# Editing a minibinder against a Paracoccaceae polyketide cyclase

The target is a polyketide cyclase from Paracoccaceae: MIEIEHRIRIECDLETVWRILADIPSWPGWTPTVSGASVLPGDGLKRFVLKQSMQRAATWTVTDWRQGNGFIWERVDGRLCYRAEHSLLCEEKNVISIARLWVTGAGVVTRLLMAPIFKTVVAVENRALKQRCETAGTLGGGVQERPSEDKNDV

The starting design is a 66-residue minibinder: MSARERRKALRRKTVKEETKKVLEKSYDAYLEYKNGKISKQEMFMKILGILMEAIMEIGKVFDADD

Structure prediction before any mutation:
């Protein structure tokens, strides 16, 4: 089994990081490893079609949606089974973004050759999230509080 | 030709073919970068994808006996 974890500190509020992370159809605009993303309609679990890193498009099925905090999704590709997790932890005014990947069904040669590549891809994706979130804050030019929130204070 | 000999021949052929594909496709990605069509990061991402594809093909012929 291949097992990858990457952690990164994002200087951004949790709500903004979550909004950017959870908007999976927009990932191609900022994620270097994702060139296409679309929602598969249906009544069951959340499903998305992603085009990743010059590979053929694949379906990811959300198996756990943790509103505001992350999600787990899975992909099957022949014998390979992928499970990926995105978790957000609030740390004062920062967010720790934890990206995890598990890959099963790979033989010894595939595991040895693919593990460093998956480690790189996961790190690139997590760093892209950091950059996207921190650029969004910088371009906004400061705190973006709505007056209605202040007026609703009891 | 025995089954073992056929497997060895297929593995050798696959490695040779996939190595050639990696070199040719990576050079094409480099030319796109040098010609200003893609960024350095985009070239790197393309090369990672090229490697992943080759590794999966190589793994199919080596891991079949696991």
């Amino acid at each position: 089994m291949i097992e990858i974890e990457h952690r990164i500190r994002i200087e951004c509020d949790l709500e903004t990081v979550w909004r950017i992370l959870a908007d999976i159809p927009s990932w191609p605009g900022w994620t270097p490893t994702v060139s296409g993303a679309s929602v598969l309609p249906g009544d069951g679990l959340k499903r998305f079609v992603l085009k990743q890193s010059m590979q053929r498009a694949a379906t990811w099925t959300v198996t756990d949606w943790r509103q505001g905090n992350g999600f787990i999704w899975e992909r099957v590709d022949g014998r390979l089974c992928y499970r990926a997790e995105h978790s957000l932890l609030c740390e004062e005014k920062n967010v720790i973004s934890i990206a995890r990947l598990w890959v099963t069904g790979a033989g010894v040669v595939t595991r040895l050759l693919m593990a460093p590549i998956f480690k790189t891809v996961v790190a690139v994706e997590n760093r892209a999230l950091k950059q996207r979130c921190e650029t969004a804050g910088t371009l906004g030019g400061g705190v973006q509080e709505r007056p209605s929130e202040d007026k609703n204070d009891v | 030709m025995s089954a073992r000999e056929r497997r060895k021949a297929l593995r050798r052929k696959t490695v040779k073919e996939e190595t050639k594909k990696v070199l040719e496709k990576s050079y094409d990605a480099y030319l796109e970068y040098k010609n200003g069509k893609i960024s350095k990061q985009e070239m790197f991402m393309k090369i990672l994808g090229i490697l992943m594809e080759a590794i999966m093909e190589i793994g199919k012929v080596f891991d079949a006996d696991d």

The site is largely hydrophobic. It includes a helical stretch of the target from Val108 to Val124, the strand residue Leu80, and loops carrying Pro32, Thr33, Met54 and Gln55. The binder lays its second helix along this surface.

All structures and binding outcomes here are computed predictions, with no experimental measurements behind them. Each candidate carries edits to the incumbent, the best binder so far, and residues belong to the binder unless marked as the target's.

## Arginine in place of Ile55, serine in place of Asp63

This candidate ranks far worse than the starting design. Originally, Ile55 rests against target Leu113 and Met114, while Asp63 hydrogen-bonds to the backbone of target Val108, Val109 and Thr110. The edited binder cannot be placed reliably, so losing either set of contacts could be responsible.

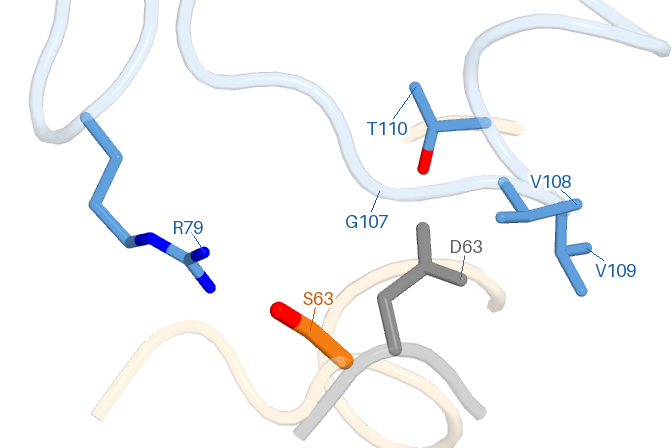
Serine in place of Asp63, overlaid on the earlier pose near target Gly107 to Thr110, with the old side chain gray, the new one orange and target residues blue. In every panel, a dashed line is a polar contact in that particular model; the discussion ignores those that don't recur across predictions.

## Asparagine in place of Glu53

The edit comes out ahead in the prediction and is carried forward. Glu53 has no lasting contact with the target, whereas asparagine hydrogen-bonds to target Gln55 and the backbone of target Met54. An amide can donate hydrogen bonds as well as accept them, which probably suits this loop better than a carboxylate.

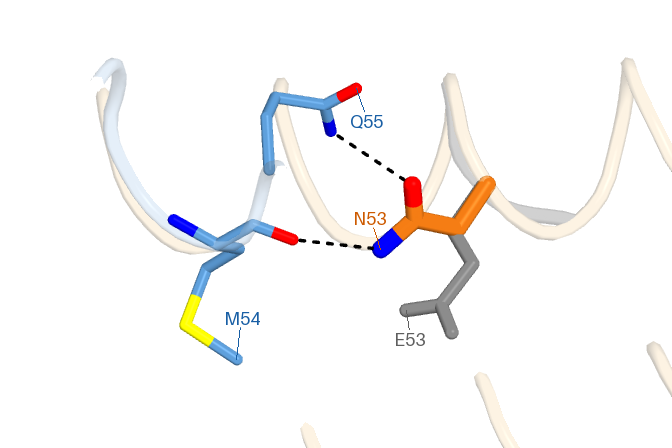
Asparagine in place of Glu53, beside target Met54 and Gln55.

## Tryptophan in place of Phe44, valine in place of Asp63

The pair ranks far worse than the incumbent. Tryptophan loses the contact Phe44 makes with target Thr120. Valine, whose side chain cannot hydrogen-bond, gives up the aspartate's bonds and lies against target Arg79. The whole binder shifts, and the two edits' effects cannot be separated.

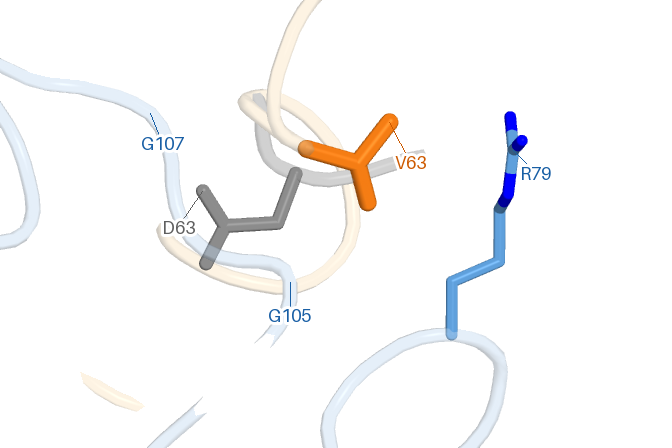
Valine in place of Asp63 near target Arg79 and Gly107, with the old binder overlaid on the new pose.

## Leucine in place of Gln41, methionine in place of Leu51

The prediction is about level, so the incumbent stays. Leucine still touches target Pro32 but drops the glutamine's contacts with target Asp153 and Val154. Methionine settles against target Ile117, which Leu51 only grazes, while Met56 loses target Met114. The gains and losses may cancel.

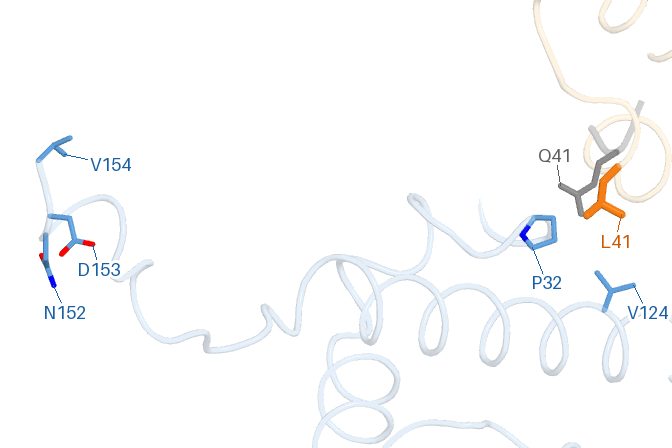
Leucine in place of Gln41, with target Pro32, Asp153 and Val154.

## Methionine in place of Gln41, alanine in place of Met52

This candidate ranks better and becomes the incumbent. Met41 keeps the contact with target Pro32. Alanine no longer reaches target Gln55 but still meets target Met114 and Ile117, and Leu48 gains target Thr120. A smaller residue at 52 may let the helix seat more comfortably, although neither edit is tested alone.

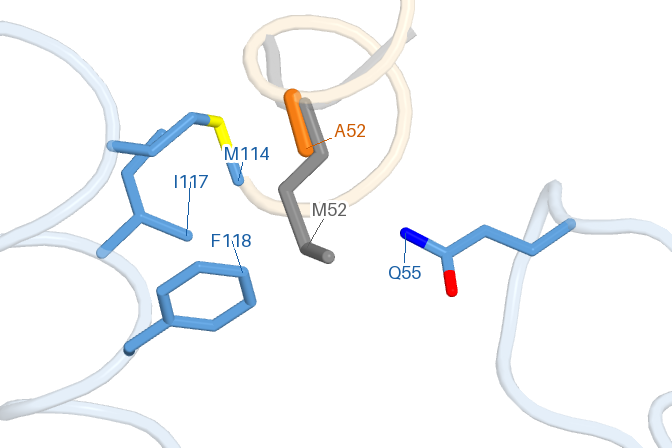
Alanine in place of Met52, among target Gln55, Met114 and Ile117.

## Leucine in place of Met41, arginine in place of Leu48

Together these come out far behind in the prediction. Leucine preserves the contact with target Pro32. Arginine reaches target Ile117 and Val121 and hydrogen-bonds to the backbone of target Ser53, but positions 44 and 48 both lose target Thr120. Burying a charge among hydrophobic side chains plausibly costs more than the new bond returns.

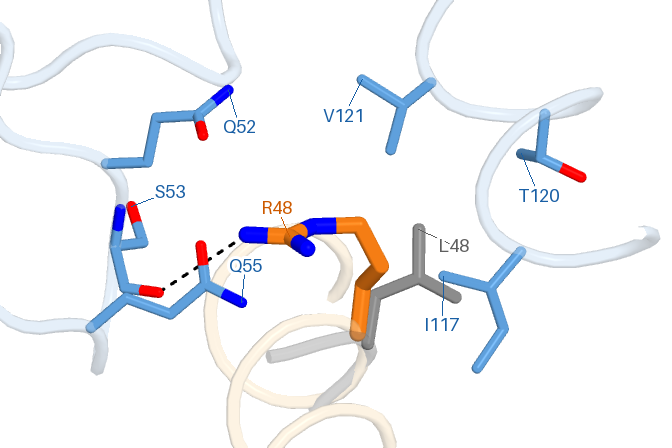
Arginine in place of Leu48, with target Ser53, Ile117, Thr120 and Val121.

## Glutamine in place of Leu48, serine in place of Ala52

The candidate ranks worse. Glutamine trades target Thr120 for target Ile117 and Val121, and Phe44 again loses its contact. Serine keeps target Met114 but leaves target Ile117. Both edits bring polar groups onto a greasy surface, a likely reason for the decline.

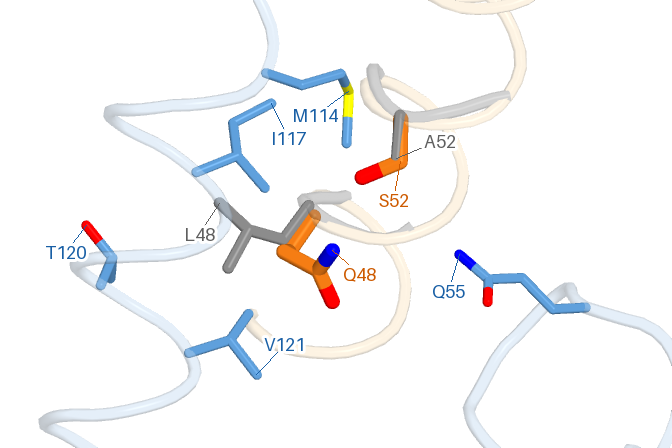
Glutamine in place of Leu48 and serine in place of Ala52, facing target Met114, Ile117, Thr120 and Val121.

## Alanine in place of Met56, glutamine in place of Asp63

The prediction puts this pair far behind. Met56 lies against target Leu80, Thr110 and Met114, a patch that alanine scarcely reaches. Glutamine only brushes target Gly107 and makes none of the aspartate's hydrogen bonds, suggesting that polarity alone is not enough at 63. Either loss could contribute.

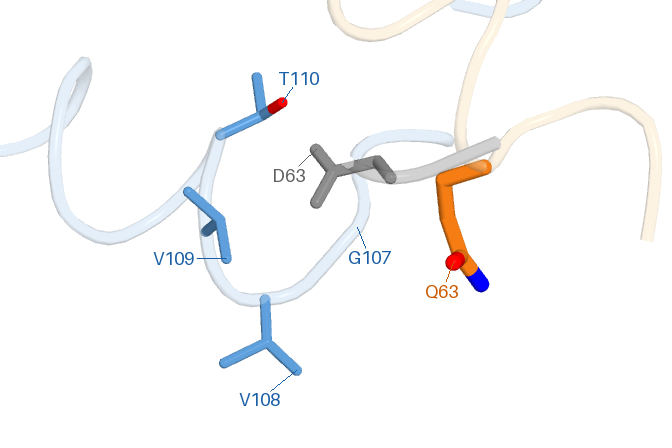
Glutamine in place of Asp63, near target Gly107 to Thr110.

## Arginine in place of Lys46, leucine in place of Ile50

These edits rank about the same as the incumbent and are not kept. Both positions touch target Met54 before and after. One long, positive side chain replaces another, and one hydrophobic isomer replaces another, so the target probably sees little difference.

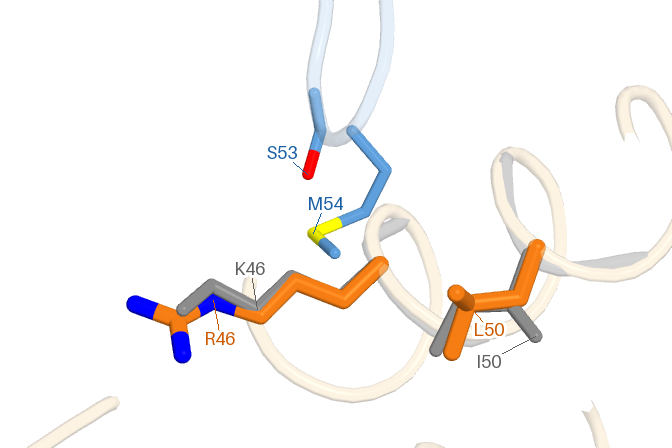
Arginine in place of Lys46 and leucine in place of Ile50, beside target Ser53 and Met54.

## Aspartate in place of Lys46, lysine in place of Asp63

This double charge reversal ranks far worse. In the incumbent, Lys46 leans on target Met54 and Asp63 bonds to the backbone where a target helix begins. Exposed backbone NH groups at a helix start generally favor a negative partner, making lysine a likely mismatch. No dependable pose emerges to confirm that explanation.

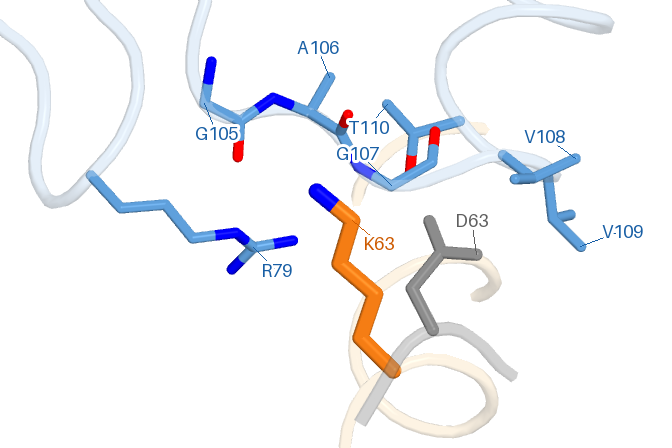
Lysine in place of Asp63, overlaid on the earlier pose near target Arg79 and Gly107 to Thr110.

## Asparagine in place of Asp66

The ranking is essentially unchanged, and the incumbent stands. Asp66, the binder's last residue, hydrogen-bonds to the backbone of target Val108, while asparagine finds no stable partner. That bond appears dispensable, perhaps because a chain end is mobile and exposed to water.

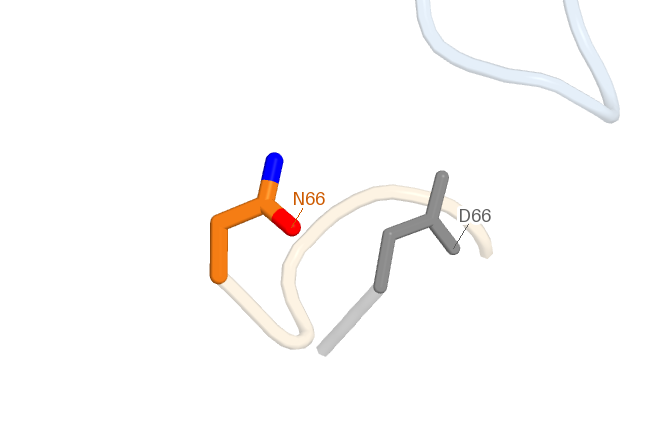
Asparagine in place of Asp66, with the old binder overlaid on the new pose.

## Valine in place of Ile55, serine in place of Asp66

This candidate comes out about even and is set aside. Valine is smaller than isoleucine but still reaches target Leu113 and Met114, and Leu48 picks up target Ile117. Serine gives up the bond to target Val108, again at no evident cost.

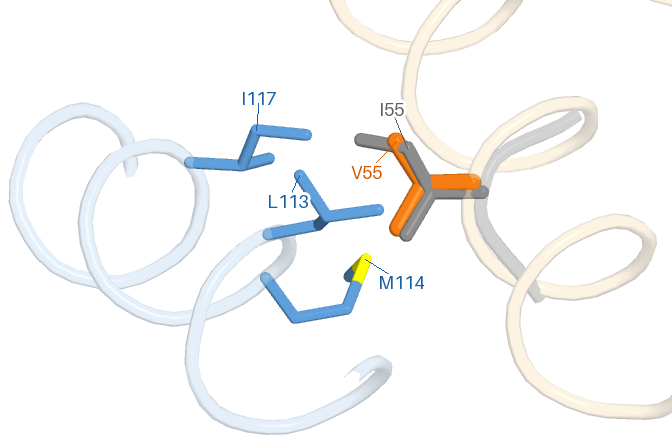
Valine in place of Ile55, with target Leu113, Met114 and Ile117.

## Glycine in place of Ala52, glycine in place of Asp63

With both glycines, the design ranks far worse. Position 52 now hardly meets target Met114 and Ile117, and position 63 loses its hydrogen bonds. Farther away, Met41 and Met45 come off target Pro32. Beyond removing side chains, glycine may also loosen the binder's helix.

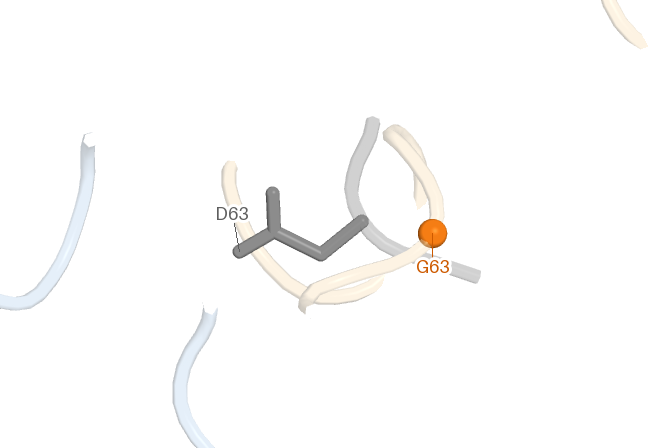
Glycine in place of Asp63, with the old binder overlaid on the new pose.

## Phenylalanine in place of Lys60, leucine in place of Asp63

The pair falls far behind in the prediction. Position 60 has no consistent target contact with either side chain. Leucine is close to aspartate in size but only skims target Arg79 and Gly107, and Phe62 loses target Val109. The missing hydrogen bonds at 63 are the likelier cause, though an effect from 60 cannot be excluded.

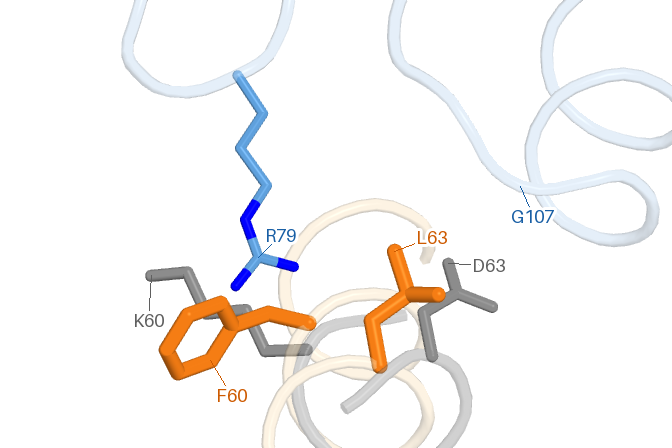
Leucine in place of Asp63 and phenylalanine in place of Lys60, with target Arg79 and Gly107 and the old binder overlaid on the new pose.

## Phenylalanine in place of Met41, arginine in place of Lys46

This combination ranks worse. The edited positions keep their respective partners, target Pro32 and Met54. Nearby, however, Met45 leaves target Pro32 and Thr33 for target Val124. The rigid ring at 41 may disturb how its neighbor fits against that loop.

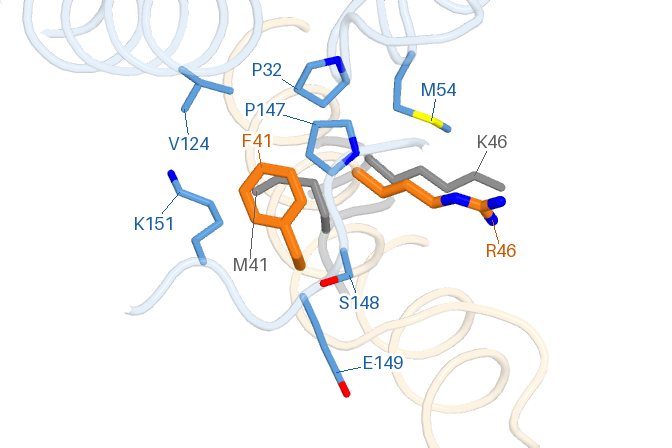
Phenylalanine in place of Met41 and arginine in place of Lys46, with target Pro32, Met54 and Val124.

## Arginine in place of Lys46

Alone, this edit comes out about level, and Lys46 stays. Either side chain rests on target Met54. Since arginine is tolerated here, the previous candidate's decline points to the phenylalanine at 41.

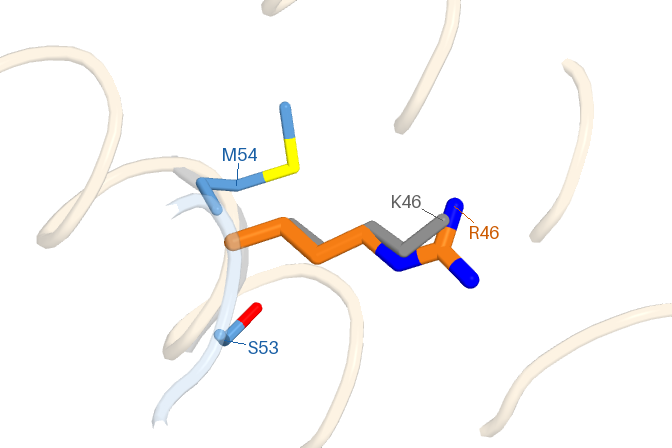
Arginine in place of Lys46, next to target Ser53 and Met54.

## Phenylalanine in place of Ile55, tyrosine in place of Phe62

The candidate comes out ahead in the prediction, and both edits join the incumbent. Position 55 keeps target Leu113 and exchanges target Met114 for target Ile117, while tyrosine retains the contact with target Val109. Leu48 also gains target Ile117, and Gly49's backbone and Asn53 form hydrogen bonds to target Gln55 that the previous incumbent lacks. The broad ring at 55 may improve the helix's fit, but tyrosine's share is unknown.

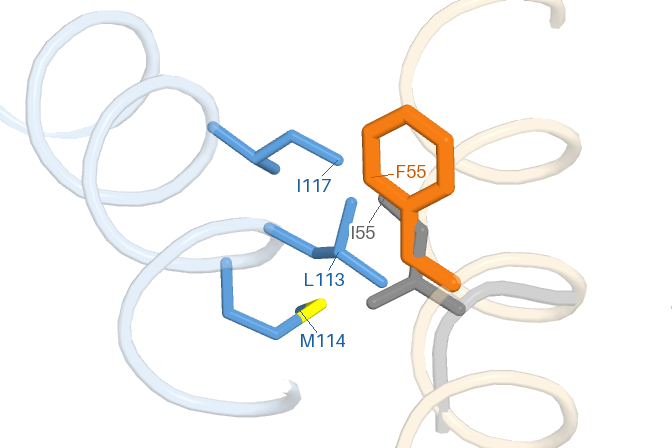
Phenylalanine in place of Ile55, with target Leu113, Met114 and Ile117.

## Glycine in place of Ala52, isoleucine in place of Phe55

These edits rank worse and are dropped. Both positions lose target Ile117, with isoleucine returning to target Leu113 and Met114. The hydrogen bonds to target Gln55 disappear, and Ile58 parts from target Leu113. This is consistent with a useful role for Phe55, although glycine could also explain the decline.

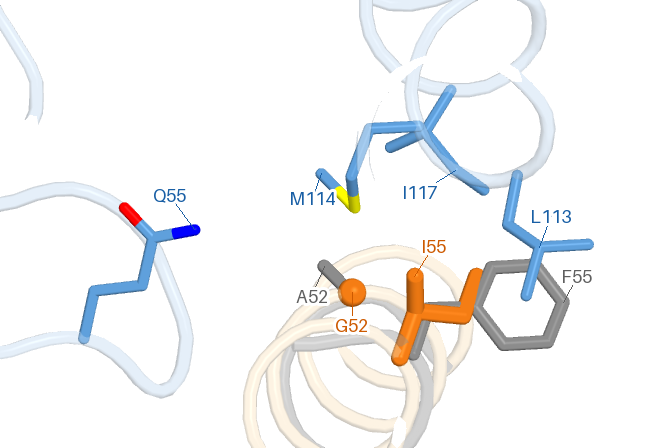
Isoleucine in place of Phe55 and glycine in place of Ala52, with target Gln55, Leu113, Met114 and Ile117.

## The final design

The best design overall is: MSARERRKALRRKTVKEETKKVLEKSYDAYLEYKNGKISKMEMFMKILGILANAFMEIGKVYDADD

It carries methionine in place of Gln41, alanine in place of Met52, asparagine in place of Glu53, phenylalanine in place of Ile55 and tyrosine in place of Phe62. It ranks far better than the start, and its interface is predicted with confidence.

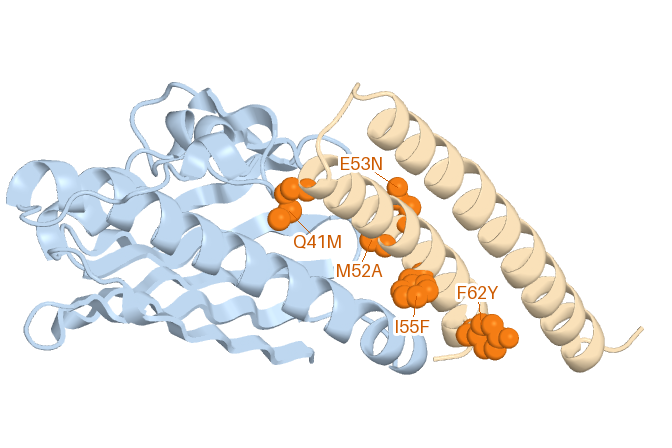
The final complex, with the target pale blue, the binder pale orange and side chains that differ from the start as orange spheres.

## What this target wants from a binder

The predictions favor a helix with a hydrophobic face and well-placed polar anchors. Aspartate at 63 appears to cap the target helix that begins at Val108. Every replacement ranks far worse, though each comes with a second edit. Asparagine at 53, the only edit to improve the ranking by itself, supplies an amide for the target's Met54 and Gln55 loop.

Along the target's Leu113, Ile117 and Thr120, the favored side chains are nonpolar: Phe44, Leu48, a small Ala52 and an aromatic Phe55. Met56 covers target Leu80 and Met114, Tyr62 sits on target Val109, and flexible methionines at 41 and 45 meet target Pro32. Position 46 accepts lysine or arginine, and the hydrogen bond from 66 seems optional.

Mostly on the evidence of paired edits, the predictions argue against charged or polar residues in the hydrophobic center at 48, 52 and 55, glycine at 52, phenylalanine at 41 and, above all, giving up the aspartate at 63.